# Antibody substitutions against a GST N-terminal domain-containing protein

The target is a GST N-terminal domain-containing protein from an unclassified Candidatus Omnitrophota.

Target sequence: MLELFHFEDCPYCQKVRRKLEALDVSYLSHPSPGGSIKREFLNRFMPDLQFPLLVDVEKNIFMFESDDICNYLEKTYAKSK

Starting antibody Fv, numbered sequentially along each chain: VH: EVKLVESEGGLVQPGSSMKFSCTASGFAIRLSEMAWVRQVPGKGLEWVANIDQDGGLIDYLDSLKSRFIISRDNAKNILYLQMSSLKSEDTATYYCARMASDTRREYWGQGTTLTVSS VL: DIVMTQSQKFMSTSVGDRVSVTCKASQNVYEFLAWYQQKPGQSPKALIYSASKRFSGVPDRFTGSGSGTDFTLTINNVQSEDLAYFCQQSVSYPYTFGGGTKLEIK

Co-folded model of the target and the binder:
């Protein structure tokens, strides 16, 4: 199960959302705008919290950086070319 | 260190075609979204096109999308811009760019000049 | 497309001065606004991202401010070179630029 922590007006989050759409991959959306309870909660456990944050539970993957996330998604979920 | 070098520009006549290449070193382009940006003399900067890491997502400036094609060869580490039906308004300096990521700075090539004389 | 307007094309100033370059967006771009510097014969160089954050290696005499639609680049201790400054929104493609503001140093 893919999970994405993101917020709507984040251009880096948009990059990842567009990639997921292009790959036809479903994910759990965790809207995490500034001031949200979800963001404040995560900040307590992750001093280097960034958005977007991708979690791939089945593959035990947890990663930041929109370009790195896009590379991971292509490598892992891209259909045969 | 990151380096982007565009192929040689030139003077062409209206209606011509031309292809720019951009050779990258210091990073693998497959890791980044890439773009072409142009600077028209006296007018300023325009995003021409951008392309994602595997080429699946491409955006063009609307006025150019029928004549310009962005592509990439990740194995050779080269970005391309194919331009057809060139017009005098396409006269500009063209920059190859690695688009910014969350913590990675946007990086521009040196630029290459296309002149389309009427 | 989001139109980015820099109403002053030229600004006269002197070495050591403090100047403010303004940029207005045609719609809300939140804080997703960058400032670029360009020297003659060179490619543009990004100075500021997210409206107010400096890239590594950028001197603190460059200060960005604003959000939404109205943005300002403040340049302290202006140095002797003809320089151009451009704003750019990064909220949606195409990432559009302002027309630029050129400092004329006296």

All structures and effects described here come from computation, not from experiment.

## The heavy-chain loops and target R18

In trial 1, heavy S32H/L57Y/R104P yields a binder predicted to grip the target less firmly than the starting design, our template. In the template, heavy S32 grazes target D67, heavy L57 rests against target R18 and A22, and heavy R104 forms a salt bridge with target D68. Proline cannot keep that charge pair, which may contribute, but the variant has no reliable pose to show which substitution matters.

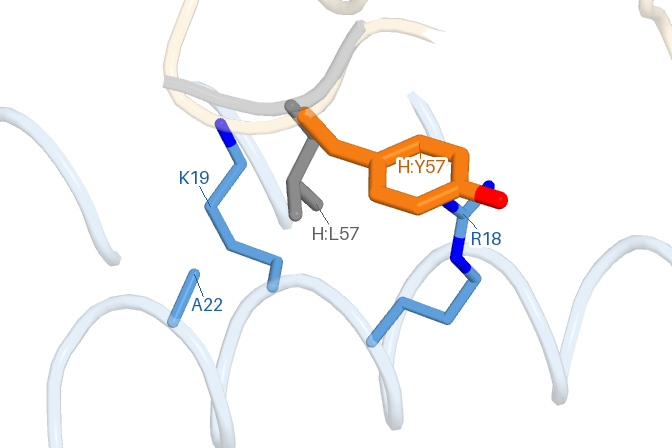
Heavy L57Y laid onto the template's pose near target R18, K19 and A22, with the old side chain gray, the new one orange and target residues blue. These views use one predicted model apiece and draw its polar contacts as dashes; the text counts only contacts that most of the models share.

In trial 2, the complex formed with heavy R30L/D59M is predicted to be looser than with the template. Heavy R30 only brushes target N71, whereas heavy D59 forms a salt bridge with target R18. The new pose is uncertain, but methionine has no charge to offer the arginine, a plausible cost.

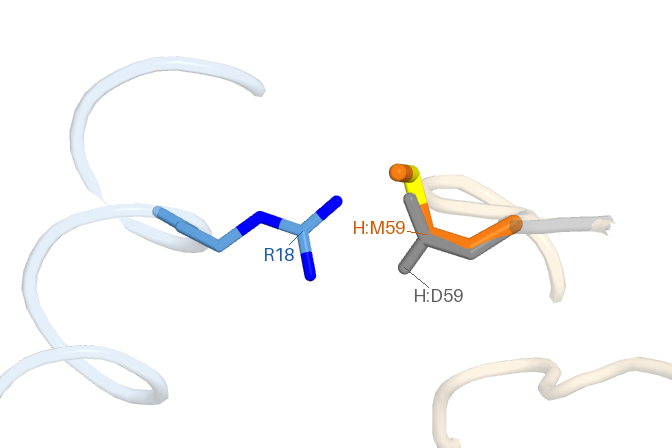
Heavy D59M laid onto the template's pose beside target R18.

In trial 3, assuming the binder acquires heavy L57F/D59L, the complex is expected to be less stable. Both original residues contact target R18, one by packing and one by charge. No dependable pose emerges. This is another setback involving a hydrophobic replacement of heavy D59, suggesting that its salt bridge is useful in this arrangement.

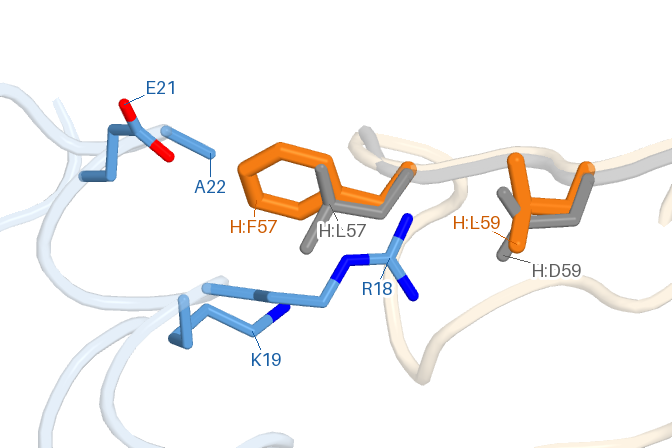
Heavy L57F/D59L laid onto the template's pose near target R18, K19, E21 and A22.

## CDR-H3 and its neighbors around target P11 and E65

With heavy S101L and light F32I in trial 4, predicted binding comes out far weaker than for the template. Heavy S101, in CDR-H3, hydrogen bonds to target E65 and the backbone of target D67, while light F32, in CDR-L1, lies against target D9, C10 and P11. Leucine lacks the hydroxyl and isoleucine the flat ring. With the variant's placement unresolved, neither can be singled out.

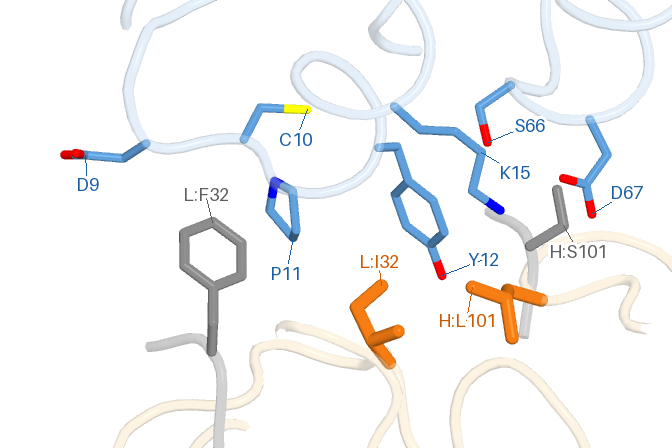
Heavy S101L and light F32I with target D9, C10, P11, Y12, K15, S66 and D67.

Checked in silico, trial 5's heavy T103I with light S90L looks like a downgrade. Heavy T103 hydrogen bonds to target E65 through both backbone and side chain, and light S90 sits at the fringe of target P11. Although the model settles on no pose, isoleucine's lack of a hydroxyl probably makes it a poorer partner for the glutamate.

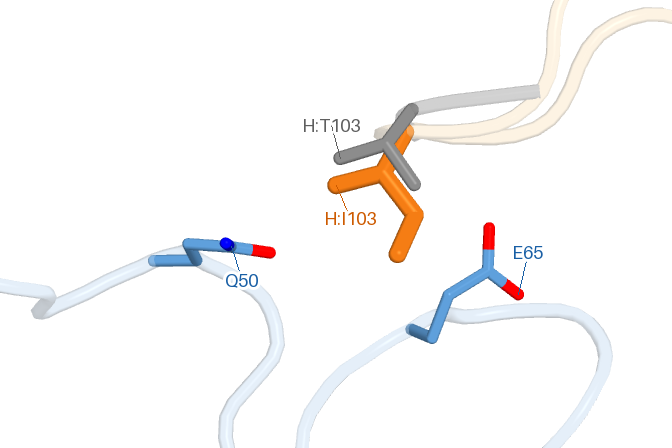
Heavy T103I beside target Q50 and E65.

In trial 6, heavy L31Q with light F32G yields a binder predicted to grip about as firmly as the template, which stays in place. Heavy Q31 gives up the backbone hydrogen bond to target N71, and light G32 loses the ring's packing. Elsewhere, heavy S101 loses its bond to the target D67 backbone, while light V91 gains a backbone hydrogen bond to target Q14. That gain may offset the losses, and the ring appears dispensable in this combination.

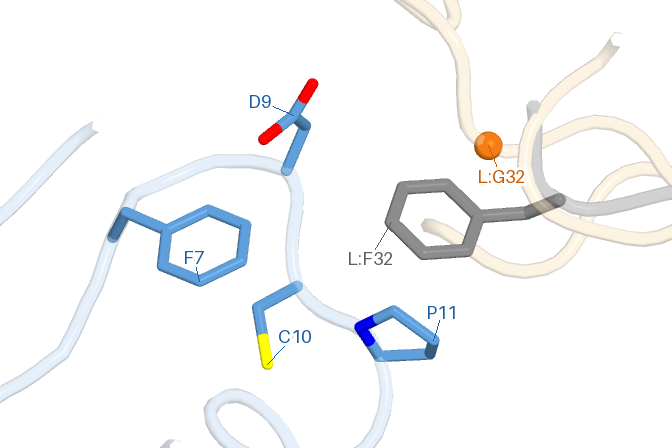
Light F32G near target F7, D9, C10 and P11.

In trial 7, the complex bearing heavy S101W/T103N and light S90L is predicted to be far looser than the template's. Both heavy-chain hydroxyls that bond to target E65 disappear, and light S90's marginal contact with target P11 is disturbed by a larger side chain. Tryptophan may crowd this polar patch, though there is no trustworthy pose to confirm it.

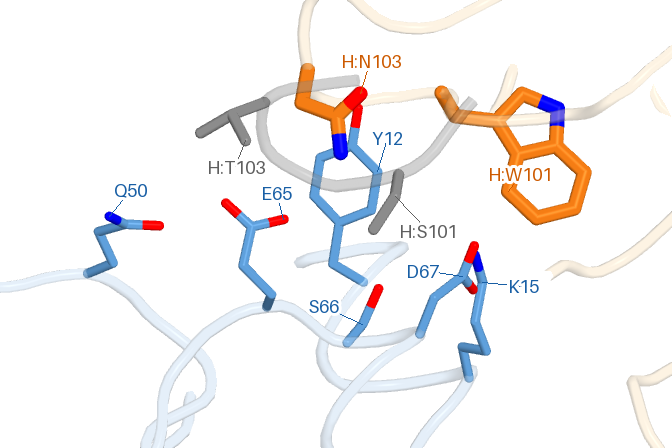
Heavy S101W/T103N laid onto the template's pose near target Y12, K15, Q50, E65, S66 and D67.

In trial 8, should the binder acquire heavy S101F/T103H, the complex is expected to be much less stable. Rings replace the same two small hydrogen-bonding residues, and the pose is again undetermined. With the light chain untouched, this pair suffices for a large predicted loss, perhaps because rigid rings fit poorly beside target E65.

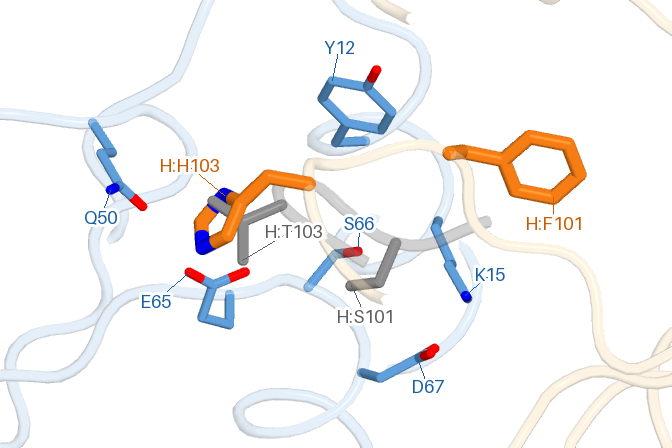
Heavy S101F/T103H with target Y12, K15, Q50, E65, S66 and D67.

With heavy L57D/M99L/A100T in trial 9, computed binding is weaker than for the template. Heavy L57 supplies packing against target R18 and A22, heavy M99 skims target D67, and the backbone of heavy A100 bonds to target K15. Aspartate might seem a natural partner for R18, but it sacrifices nonpolar surface. Without a credible pose, the cause remains open.

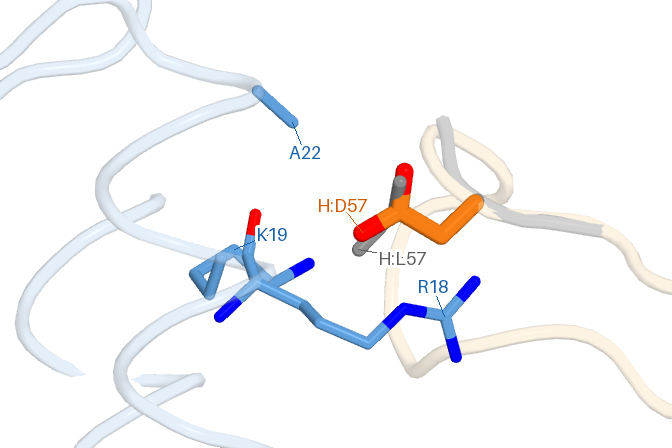
Heavy L57D laid onto the template's pose near target R18, K19 and A22.

Modelled in trial 10, light F32I/Y95F looks like a step down. Light Y95 has no lasting target contact, so suspicion falls on light F32 and its packing around target P11. Since glycine was tolerated there in trial 6, isoleucine's branched shape may matter more than the missing ring. The unresolved pose and accompanying substitutions keep this tentative.

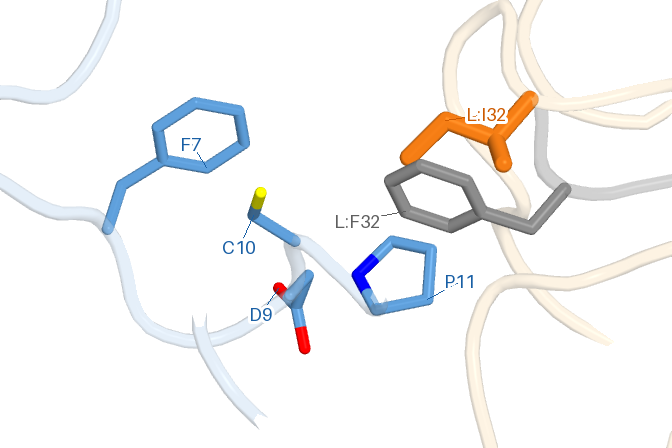
Light F32I near target F7, D9, C10 and P11.

## CDR-H1 and CDR-H2 along the target helices

In trial 11, heavy S32I/L57Y yields a binder predicted to grip the target more firmly, and it becomes the template. Local changes are modest: heavy I32 still only grazes target D67, and heavy Y57 packs against target R18 but no longer A22.

The whole pose shifts, however. Heavy E33 gains a backbone hydrogen bond to target D67, heavy R98 a salt bridge to the same aspartate, and heavy Q53 a hydrogen bond to target K15. Heavy D52 and D54 lose their salt bridges with target K19, but D54 also escapes the like charge of target E74. The benefit probably comes from this rearrangement. Heavy L57Y also appeared in trial 1, so its value seems to depend on its companions.

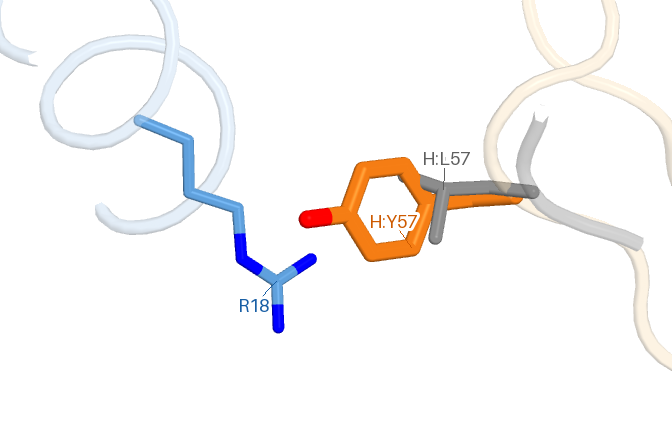
Heavy L57Y beside target R18, with the old binder laid onto the new pose.

## CDR-H3 and the surrounding loops

In trial 12, the complex bearing heavy S101M/R104P is predicted to be tighter than the template's, and both substitutions carry forward. In the shifted pose, heavy S101 already packs against target Y12 instead of bonding to E65. Methionine keeps that packing and adds a backbone hydrogen bond to Y12. Heavy R104 has only a backbone bond to target E65, which proline reduces to a faint contact. Elsewhere, heavy I32 packs against target D67 and heavy Q53 bonds to target N71, while light S90 loses a backbone bond to target Y12.

The changed surroundings may explain why these positions now accept substitution. Heavy R104 has no salt bridge left to lose, and flexible methionine can lie along an aromatic ring. The leucine, tryptophan and phenylalanine tried at heavy 101 all started from the earlier, more polar setting.

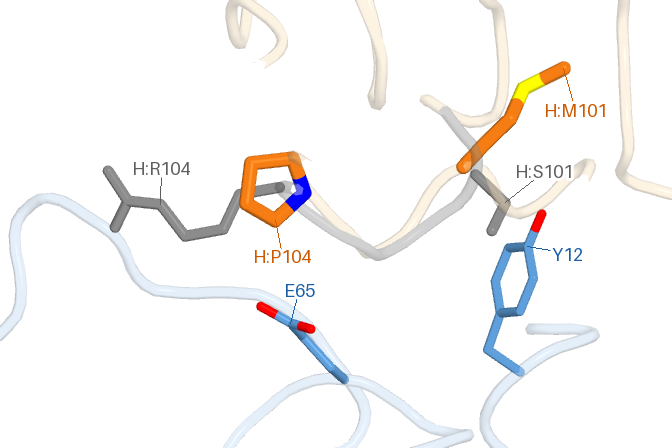
Heavy S101M/R104P with target Y12 and E65.

In trial 13, if the binder takes on heavy A28T and light V91H, the complex is expected to be less stable. Heavy 28 makes no persistent contact either way. Light H91 turns valine's glancing contact with target D9 and P11 into a hydrogen bond to the D9 backbone, but heavy E33 loses its backbone bond to target D67. The local gain apparently fails to cover the cost elsewhere.

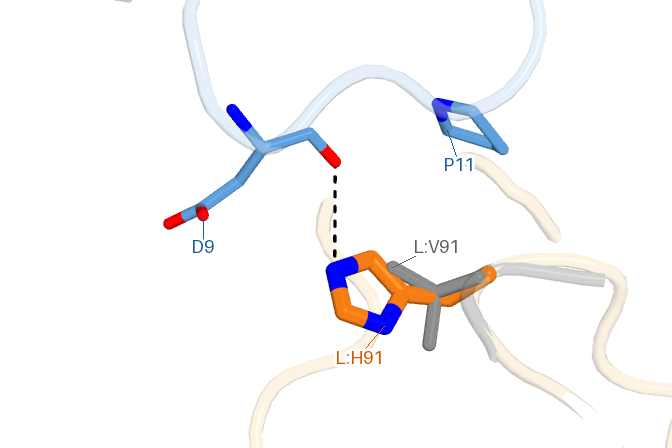
Light V91H beside target D9 and P11.

With heavy D102T/T103N in trial 14, predicted binding is far weaker than for the template. Heavy D102 packs against target Y12 and E65, bonds through its backbone to target Q50, and bonds to both the backbone and side chain of target S66. Heavy T103 bonds to and packs against target E65. The replacements are polar too, yet give no reliable pose, suggesting that this network needs particular shapes as well as polarity.

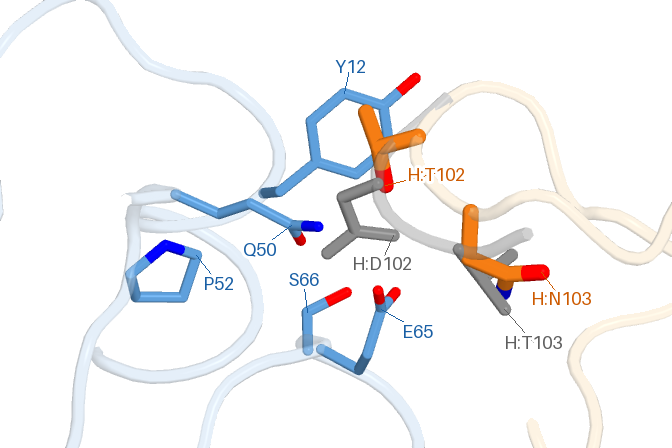
Heavy D102T/T103N with target Y12, Q50, P52, E65 and S66.

Checked in silico, trial 15's heavy I29L with light F55A/Y93V looks like an upgrade and becomes the template. None of these positions holds a steady target contact before or after. Light Y30 gains packing against target F7 and light K53 against target Q50, while heavy I32 loses its packing on target D67. The effect seems indirect, and the contacts do not reveal which substitution is responsible.

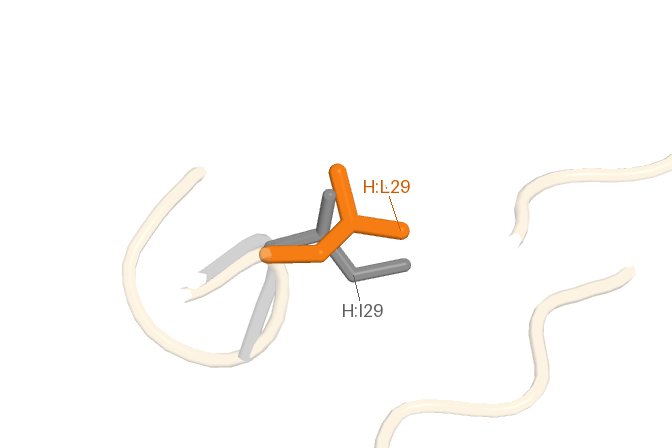
Heavy I29L, with no target residue close enough to be drawn.

## The interface as a whole

The best design carries heavy I29L/S32I/L57Y/S101M/R104P and light F55A/Y93V. It is predicted to bind far better than the starting design, with a confidently modelled interface.

Final sequence: VH: EVKLVESEGGLVQPGSSMKFSCTASGFALRLIEMAWVRQVPGKGLEWVANIDQDGGYIDYLDSLKSRFIISRDNAKNILYLQMSSLKSEDTATYYCARMAMDTPREYWGQGTTLTVSS VL: DIVMTQSQKFMSTSVGDRVSVTCKASQNVYEFLAWYQQKPGQSPKALIYSASKRASGVPDRFTGSGSGTDFTLTINNVQSEDLAYFCQQSVSVPYTFGGGTKLEIK

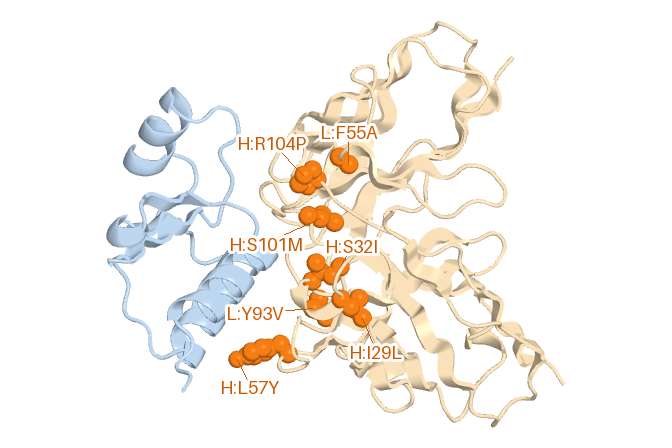
The final complex, with the target pale blue, the binder pale orange and side chains that differ from the start as orange spheres.

The predictions favor a short acidic residue at heavy D102 and a small hydroxyl at heavy T103, against target S66 and E65. Beside them, heavy M101 offers flexible packing on target Y12. Positive charges meet the target's acidic patch: heavy R98 pairs with D67, and heavy R105 with E65 and D68. Heavy E33 supplies an acid for target K15, heavy Q53 an amide linking target K15, D67 and N71, and heavy Y57 a ring against target R18. Heavy L31 adds packing and a backbone bond at target N71.

On the light chain, the favored design sets aromatic Y30 against target F7 and D9, and F32 against target F7, C10, P11 and Y12. Light E31 pairs with target R39, light K53 bonds to the backbone of target D48 and L49, and light S90 bonds to target Y12.

The predictions argue against replacing heavy T103, alone with its neighbor D102 or in any other combination tried. In the starting pose, they also disfavor combinations with rings or leucine at heavy 101, hydrophobic residues at heavy 59, or isoleucine at light 32. These preferences come from grouped substitutions, and some may change when the pose does.